# Fitting a nanobody to a Streptomyces secreted protein

The site on this target, a secreted protein/lipoprotein from Streptomyces, posed a mixed chemical problem. A binder had to cover hydrophobic strand residues, a helical face rich in glycine and alanine, and loops bearing both positive and negative charges, all without stranding polar groups away from water. All structures and binding effects described here were computed, and none was measured.

Target sequence: MAKSEAVATYEQYWEEMERLYADSHNNGTGLKQFAAGAALAGAKADSKAMHDKGNLITGTVAVGTPTVTKVDIDRRIPNVMISSCLDITNWKVVESGTKKALPLPKDRLTKYVVVSTVERWPEGWRVIKDEPQGTKC

Starting nanobody: EVQLVESGGGVVQPGRSLRLSCAASGFTIFVGYMHWVRQAPGKGLEWIGNIGIFELTSYNPSLKSLVTISRDDSTNTLYLQMNSLRAEDTAIYYCARSQYADSELDYWGKGTLVTVSS

The predicted pose of the binder on its target:
């Protein structure tokens, strides 16, 4: 139950990340339901920086095999750590005015390991930290 | 362990170009943001620019026409191309990393000295 709820939150977090990046008018209201702390603040800062330059990210992200690697329920705020293979192969950077895709490097890293911390809050679970590991998967 | 090592500095004549390198180890430079920062003798730190996700770059407006930041993901190396160098570009040049667009620079190289002089 707790592990499956945390994984479901983590998957919803990435769906909201897609929406945040794809729409310059999205100020994180949907993401706030599934994220908090550094993850929420950082995502909003990155999105704003990109959108202020007239760029969007469109497309879908795949979250491969999310696995709970640590459970810490003895804290005042319980948390779990989730390891996943994030696949951004289908993300594209587009100019918001023209909708024209920018060329991307052919050798770019598109699949990599992310370790995420998900806390259990009274209102539901929240991704609070995302830590890309730089390891290909 | 995270390491950033700058190279390519030295003495160069005014009006010439120079390319600095920053070799990264212990993490991959294409996740997050890589920055160039310089410090002229007796002065504070001056941010030059960064390169972030999908190689999107931002520059200090006062330097934008003189510099280009790039990276090579296959060698995990960050570059700074500087053109039309002037004596005022004499500085120690550092590469640094941050995780998010507005976060602190959490890892720094030791710097490489560029001296622009006749």

At the start, the nanobody's CDR1 loop lay against target Leu109, Pro132 and Gly134, CDR2 against Ile57, Trp91 and Val93, and CDR3 against the helix bearing Asp46. Each round was compared with the parent sequence, meaning the best design up to that point.

## Round 1: T28L

T28L, in CDR1, gave a far better predicted binder. Threonine had touched only target Gly134, whereas leucine also reached Lys136, suggesting that a longer nonpolar side chain covered this loop more fully. Elsewhere, binder Ile53 gained contacts with target Ile57 and Trp91. The mutation was carried forward.

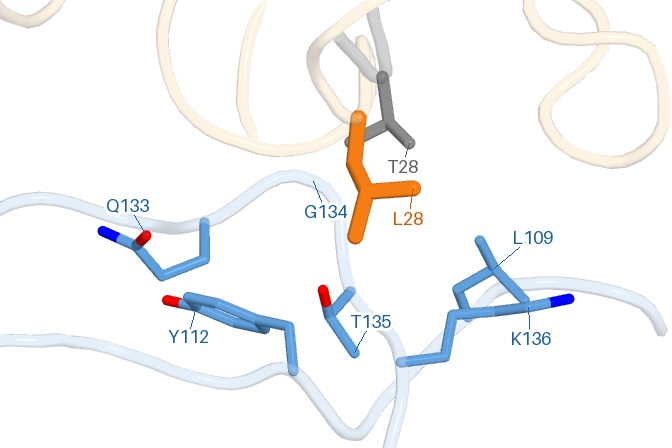
T28L near target Gly134 and Lys136, with the old side chain gray, the new one orange and target residues blue. Throughout, dashed lines are the polar contacts of just the one model drawn; the text follows the consensus of the predictions, so the two can differ.

## Round 2: F30S/D102N

F30S/D102N left predicted binding about the same, and the parent sequence stayed. In CDR1, Ser30 kept phenylalanine's contact with target Leu109 but lost Tyr112. In CDR3, Asn102 rested on target Ala45 as aspartate had. Neither the ring nor the charge seemed essential, although opposing effects could have canceled.

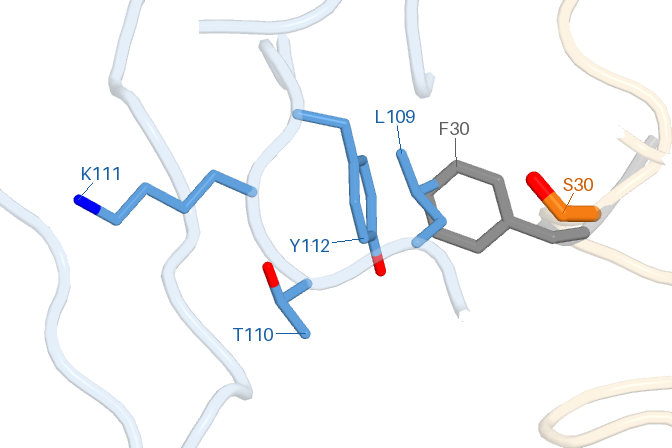
F30S beside target Leu109 and Tyr112.

## Round 3: F30M/L56G

F30M/L56G was computed to be strongly unfavorable and was dropped. Met30 held target Leu109 but not Tyr112, while glycine in CDR2 gave up leucine's contact with target Val93. Binder Ile53 also lost its packing. Uncovering the hydrophobic strands was a plausible cause, but neither mutation was tested alone.

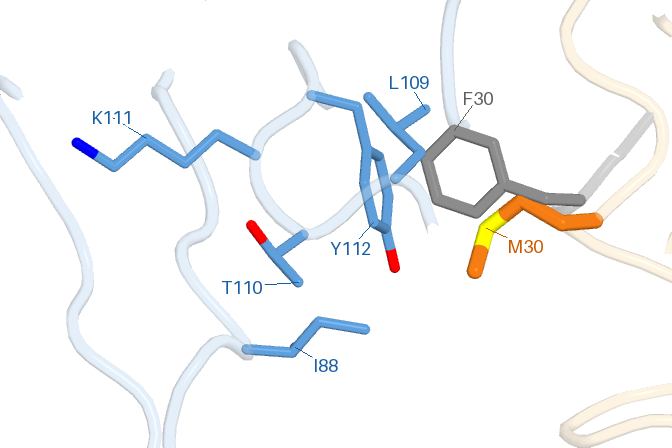
F30M with target Ile88, Leu109 and Tyr112.

## Round 4: Y100R

Y100R, in CDR3, made a much poorer predicted binder and was rejected. Like tyrosine, arginine lay against target Gly42 and Asp46, and it added salt bridges to Asp46 and Asp130. These may not have repaid the cost of stripping water from the charges, and binder Ile53 again lost its strand contacts.

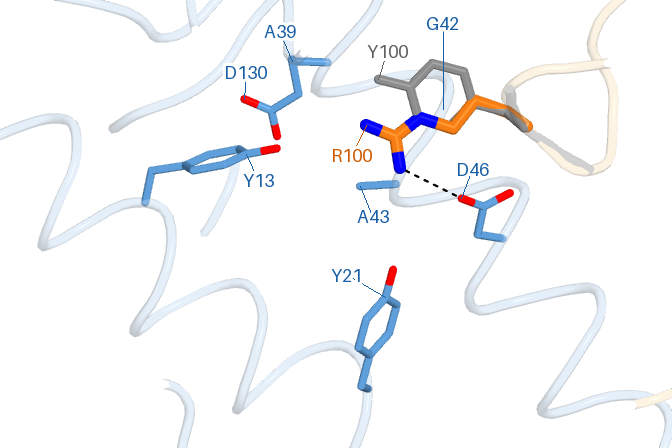
Y100R among target Gly42, Asp46 and Asp130.

## Round 5: L28I/F30N

The CDR1 pair L28I/F30N was computed to be unfavorable and was set aside. Ile28 traded target Lys136 for Leu109 and Thr135. Asn30 lost target Tyr112 but formed a hydrogen bond to the Leu109 backbone. Binder Ile53 came away from the strands too, and the blame could not be divided between the mutations.

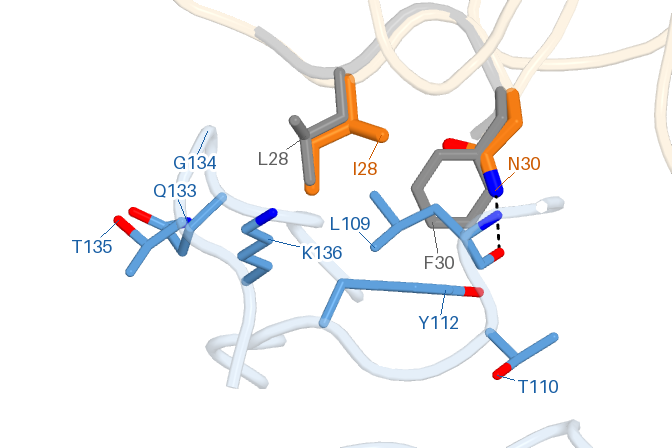
L28I/F30N near target Leu109, Tyr112, Thr135 and Lys136.

## Round 6: F30G

With F30G, the nanobody became a better predicted binder, and this was the new parent sequence. Phenylalanine had packed against target Leu109 and Tyr112, while glycine only grazed Leu109. However, binder Leu28 now reached that leucine, and framework Asp73 hydrogen-bonded to its backbone. Removing the ring may have let these neighbors settle against the target loop.

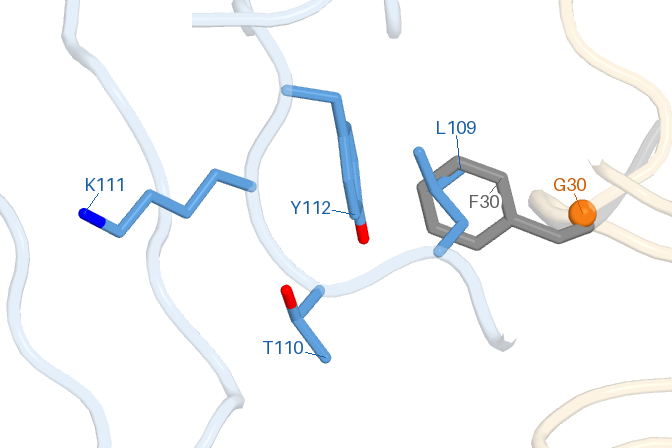
F30G alongside target Leu109 and Tyr112.

## Round 7: Y100F

Y100F was computed to be unfavorable and was not kept. Phenylalanine preserved the contacts with target Gly42 and Asp46, so packing did not explain the result. Tyrosine's hydroxyl may have suited the polar surroundings, although no hydrogen bond was evident.

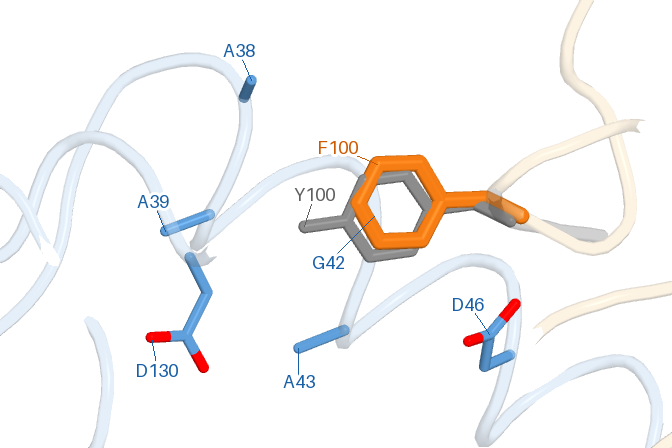
Y100F next to target Gly42 and Asp46.

## Round 8: G30W

A far poorer predicted binder came from G30W, so glycine stayed. Tryptophan restored direct packing against target Leu109, but binder Leu28 lost target Thr135 and Lys136. The bulky indole probably displaced its neighbor from a more useful position.

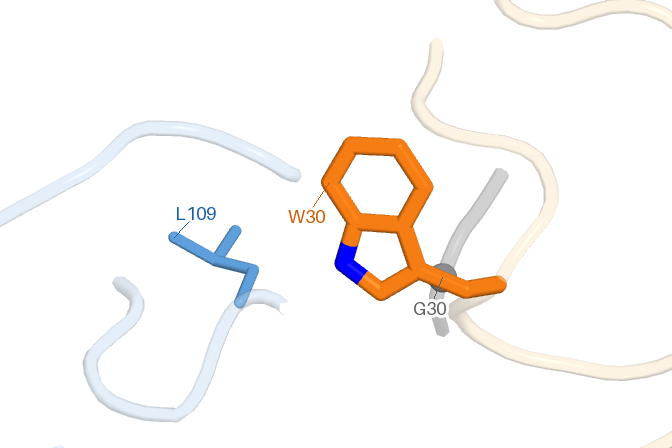
G30W and target Leu109.

## Round 9: S58K/D102E

S58K/D102E was computed to be unfavorable and was discarded. In CDR2, Lys58 only brushed target Lys53, as serine had, and in CDR3, Glu102 retained the contact with target Ala45. Repulsion between the lysines was conceivable, but the contacts offered no clear explanation.

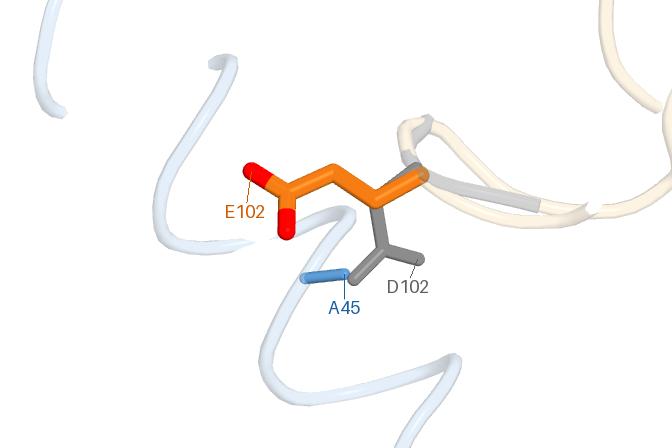
D102E beside target Ala45.

## Round 10: L28Y

L28Y yielded a poorer predicted binder, and leucine remained. Tyrosine touched the same target loop residues and added hydrogen bonds to the backbones of Gly134 and Lys136. Meanwhile, binder Asp73 lost its bond to target Leu109, suggesting that accommodating the ring cost more than the new bonds returned.

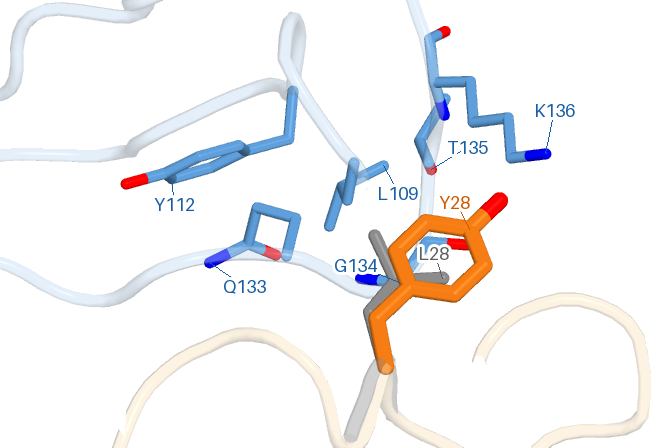
L28Y with target Leu109, Gly134 and Lys136.

## Round 11: I53A/F54K

In CDR2, I53A/F54K was computed to be highly unfavorable and went no further. Ala53 lost isoleucine's hold on target Ile57 and Trp91. Lys54 touched both, but gave up phenylalanine's contacts with target Ile88, Val93, Leu104 and Arg108. Together, the mutations removed nonpolar packing and put a charge on a hydrophobic patch, either of which could have hurt.

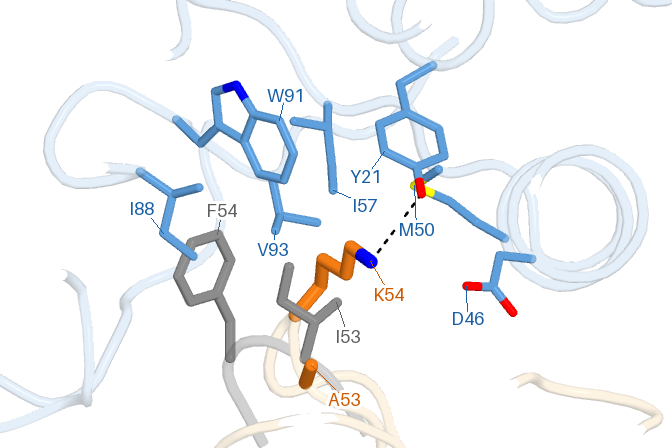
I53A/F54K facing target Ile57, Ile88, Trp91 and Val93.

## Round 12: Y100W

The Y100W variant was a poorer predicted binder and was not adopted. Tryptophan met target Gly42 and Asp46 just as tyrosine had, leaving the cause unclear. Aromatic character alone was apparently insufficient against this helix.

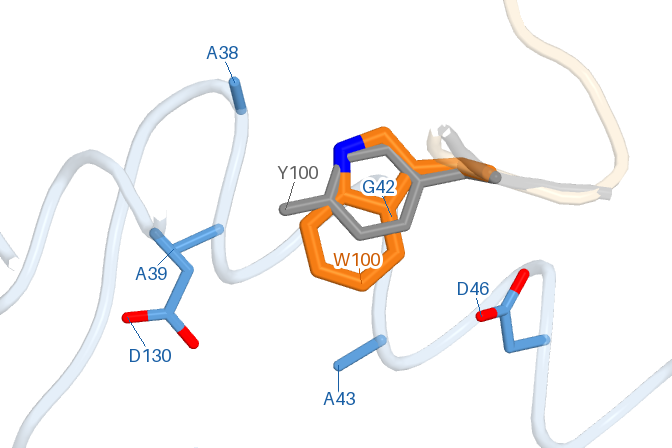
Y100W near target Gly42, Ala43 and Asp46.

## Round 13: F27M

F27M, in CDR1, was computed to be about neutral, leaving the parent sequence unchanged. Both side chains barely reached target Gly134, which fit a peripheral role for this position.

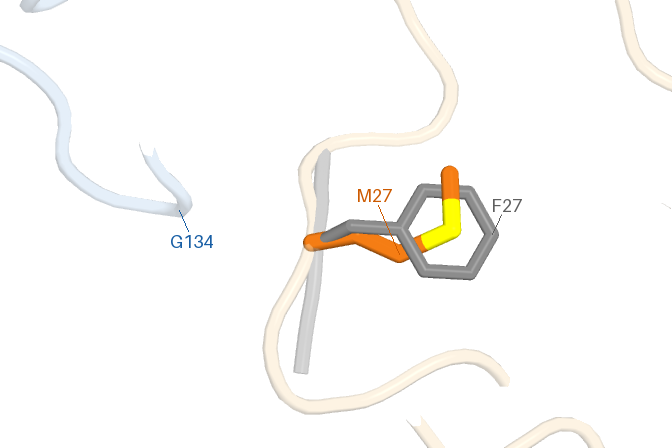
F27M next to target Gly134.

## Round 14: L28G

L28G produced a much poorer predicted binder and was rejected. Leucine had spanned target Leu109, Gly134, Thr135 and Lys136, whereas glycine merely skimmed Gln133 and Gly134. Unlike the ring at binder position 30, this side chain apparently supplied packing that its neighbors could not replace.

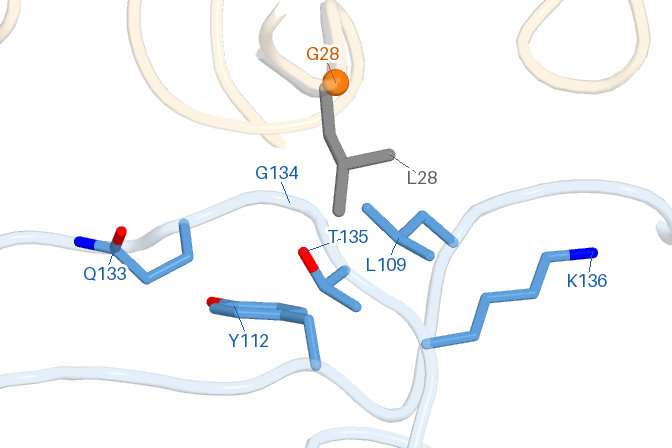
L28G among target Leu109 and Gln133 through Lys136.

## Round 15: Q99Y

The CDR3 mutation Q99Y was computed to be unfavorable, so glutamine was retained. Its amide had hydrogen-bonded to the backbone of target Asp130, while tyrosine leaned on Pro132 instead. The directional polar contact seemed to be worth more than the ring's packing.

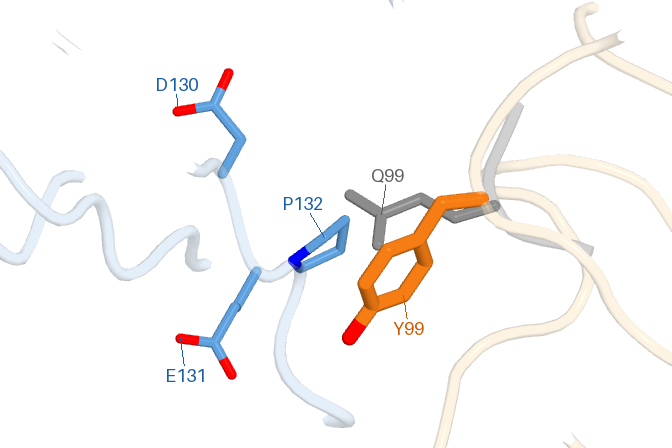
Q99Y beside target Asp130, Glu131 and Pro132.

## Round 16: V31A/F54L

V31A/F54L gave a better predicted binder, and both mutations entered the parent sequence. In CDR1, Ala31 kept valine's contacts with target Tyr112 and Pro132. In CDR2, Leu54 retained target Trp91, Val93 and Leu104, exchanging Ile88 and Arg108 for Ile57 and Lys92. Binder Glu55 also no longer sat near the like charge of target Asp107. Smaller nonpolar side chains may have eased the fit, though neither mutation could be credited alone.

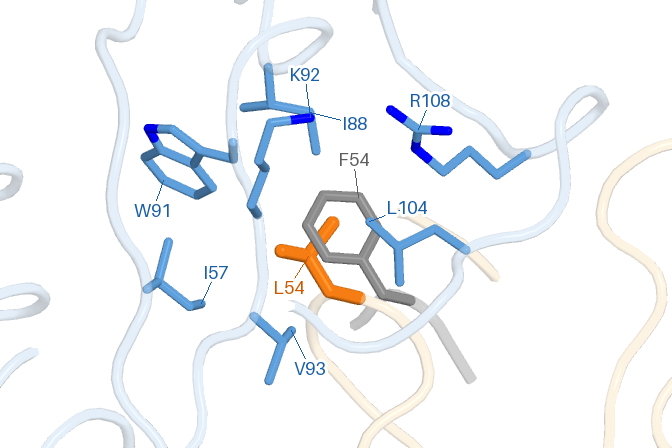
F54L with target Ile57, Trp91, Lys92, Val93 and Leu104.

## Round 17: I53Q/E55G

Predicted binding was essentially unchanged by I53Q/E55G, and this CDR2 pair was not kept. Gln53 only grazed target Tyr21, Ile57 and Trp91, where isoleucine had packed, and Gly55 lost glutamate's contact with target Pro105. The contacts did not reveal why these losses were tolerated.

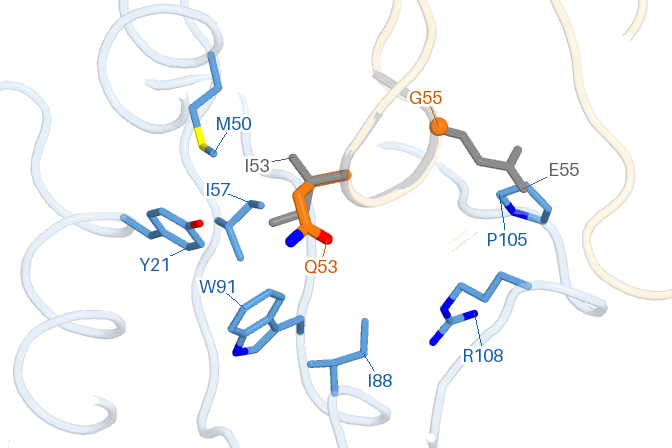
I53Q/E55G near target Tyr21, Ile57, Trp91 and Pro105.

## Round 18: Y33L

Y33L, in CDR1, was computed to be roughly neutral, and tyrosine stayed. Leucine lost the hydrogen bond and most of the contact with target Asp46. Binder Ala101 gained packing against target Ala45 and Asp46, which perhaps compensated.

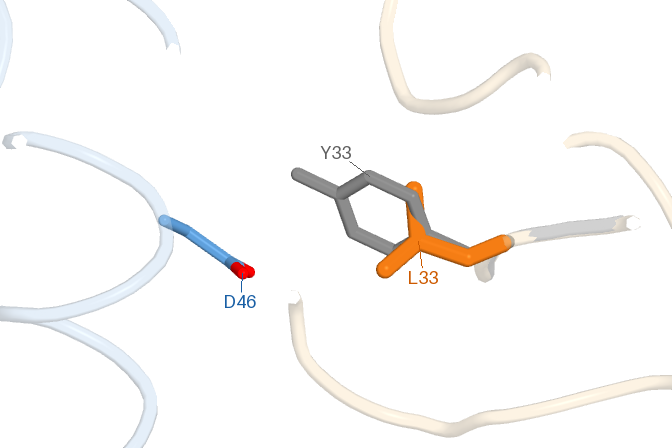
Y33L and target Asp46.

## The resulting design

The best design was that of round 16. It carried T28L/F30G/V31A/F54L and was a far better predicted binder than the start, with a confidently modeled interface.

Final nanobody: EVQLVESGGGVVQPGRSLRLSCAASGFLIGAGYMHWVRQAPGKGLEWIGNIGILELTSYNPSLKSLVTISRDDSTNTLYLQMNSLRAEDTAIYYCARSQYADSELDYWGKGTLVTVSS

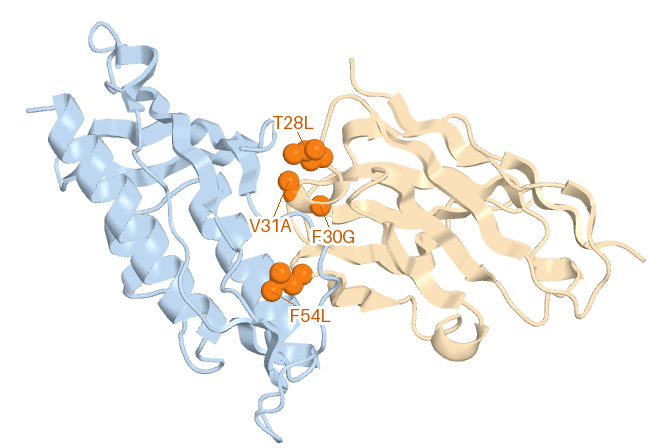
The whole final complex, with the target pale blue, the binder pale orange and side chains that differ from the start as orange spheres.

## What this target wants from a binder

In CDR1, the predictions favored leucine at position 28, spanning target Leu109 and the loop from Gly134 to Lys136, with glycine at position 30 apparently leaving it room. In CDR2, they favored nonpolar cover for the target strands around Ile57, Trp91 and Val93. Binder Ile53, Leu54 and Leu56 supplied it, with Leu54 arriving alongside Ala31. These positions were changed only in pairs, and position 53 tolerated glutamine when accompanied by Gly55.

In CDR3, the predictions preferred Gln99 for reaching the backbone of target Asp130, and Tyr100 over phenylalanine, tryptophan or arginine against target Gly42 and Asp46. Binder positions 27 and 33 each accepted the one replacement tried.

The changes to avoid, by these predictions, were a large ring at binder position 28, 30 or 99, glycine at 28, and combinations that put lysine at 54 or glycine at 56. Extra hydrogen bonds and salt bridges did not ensure better predicted binding, particularly when contacts elsewhere in the interface were lost.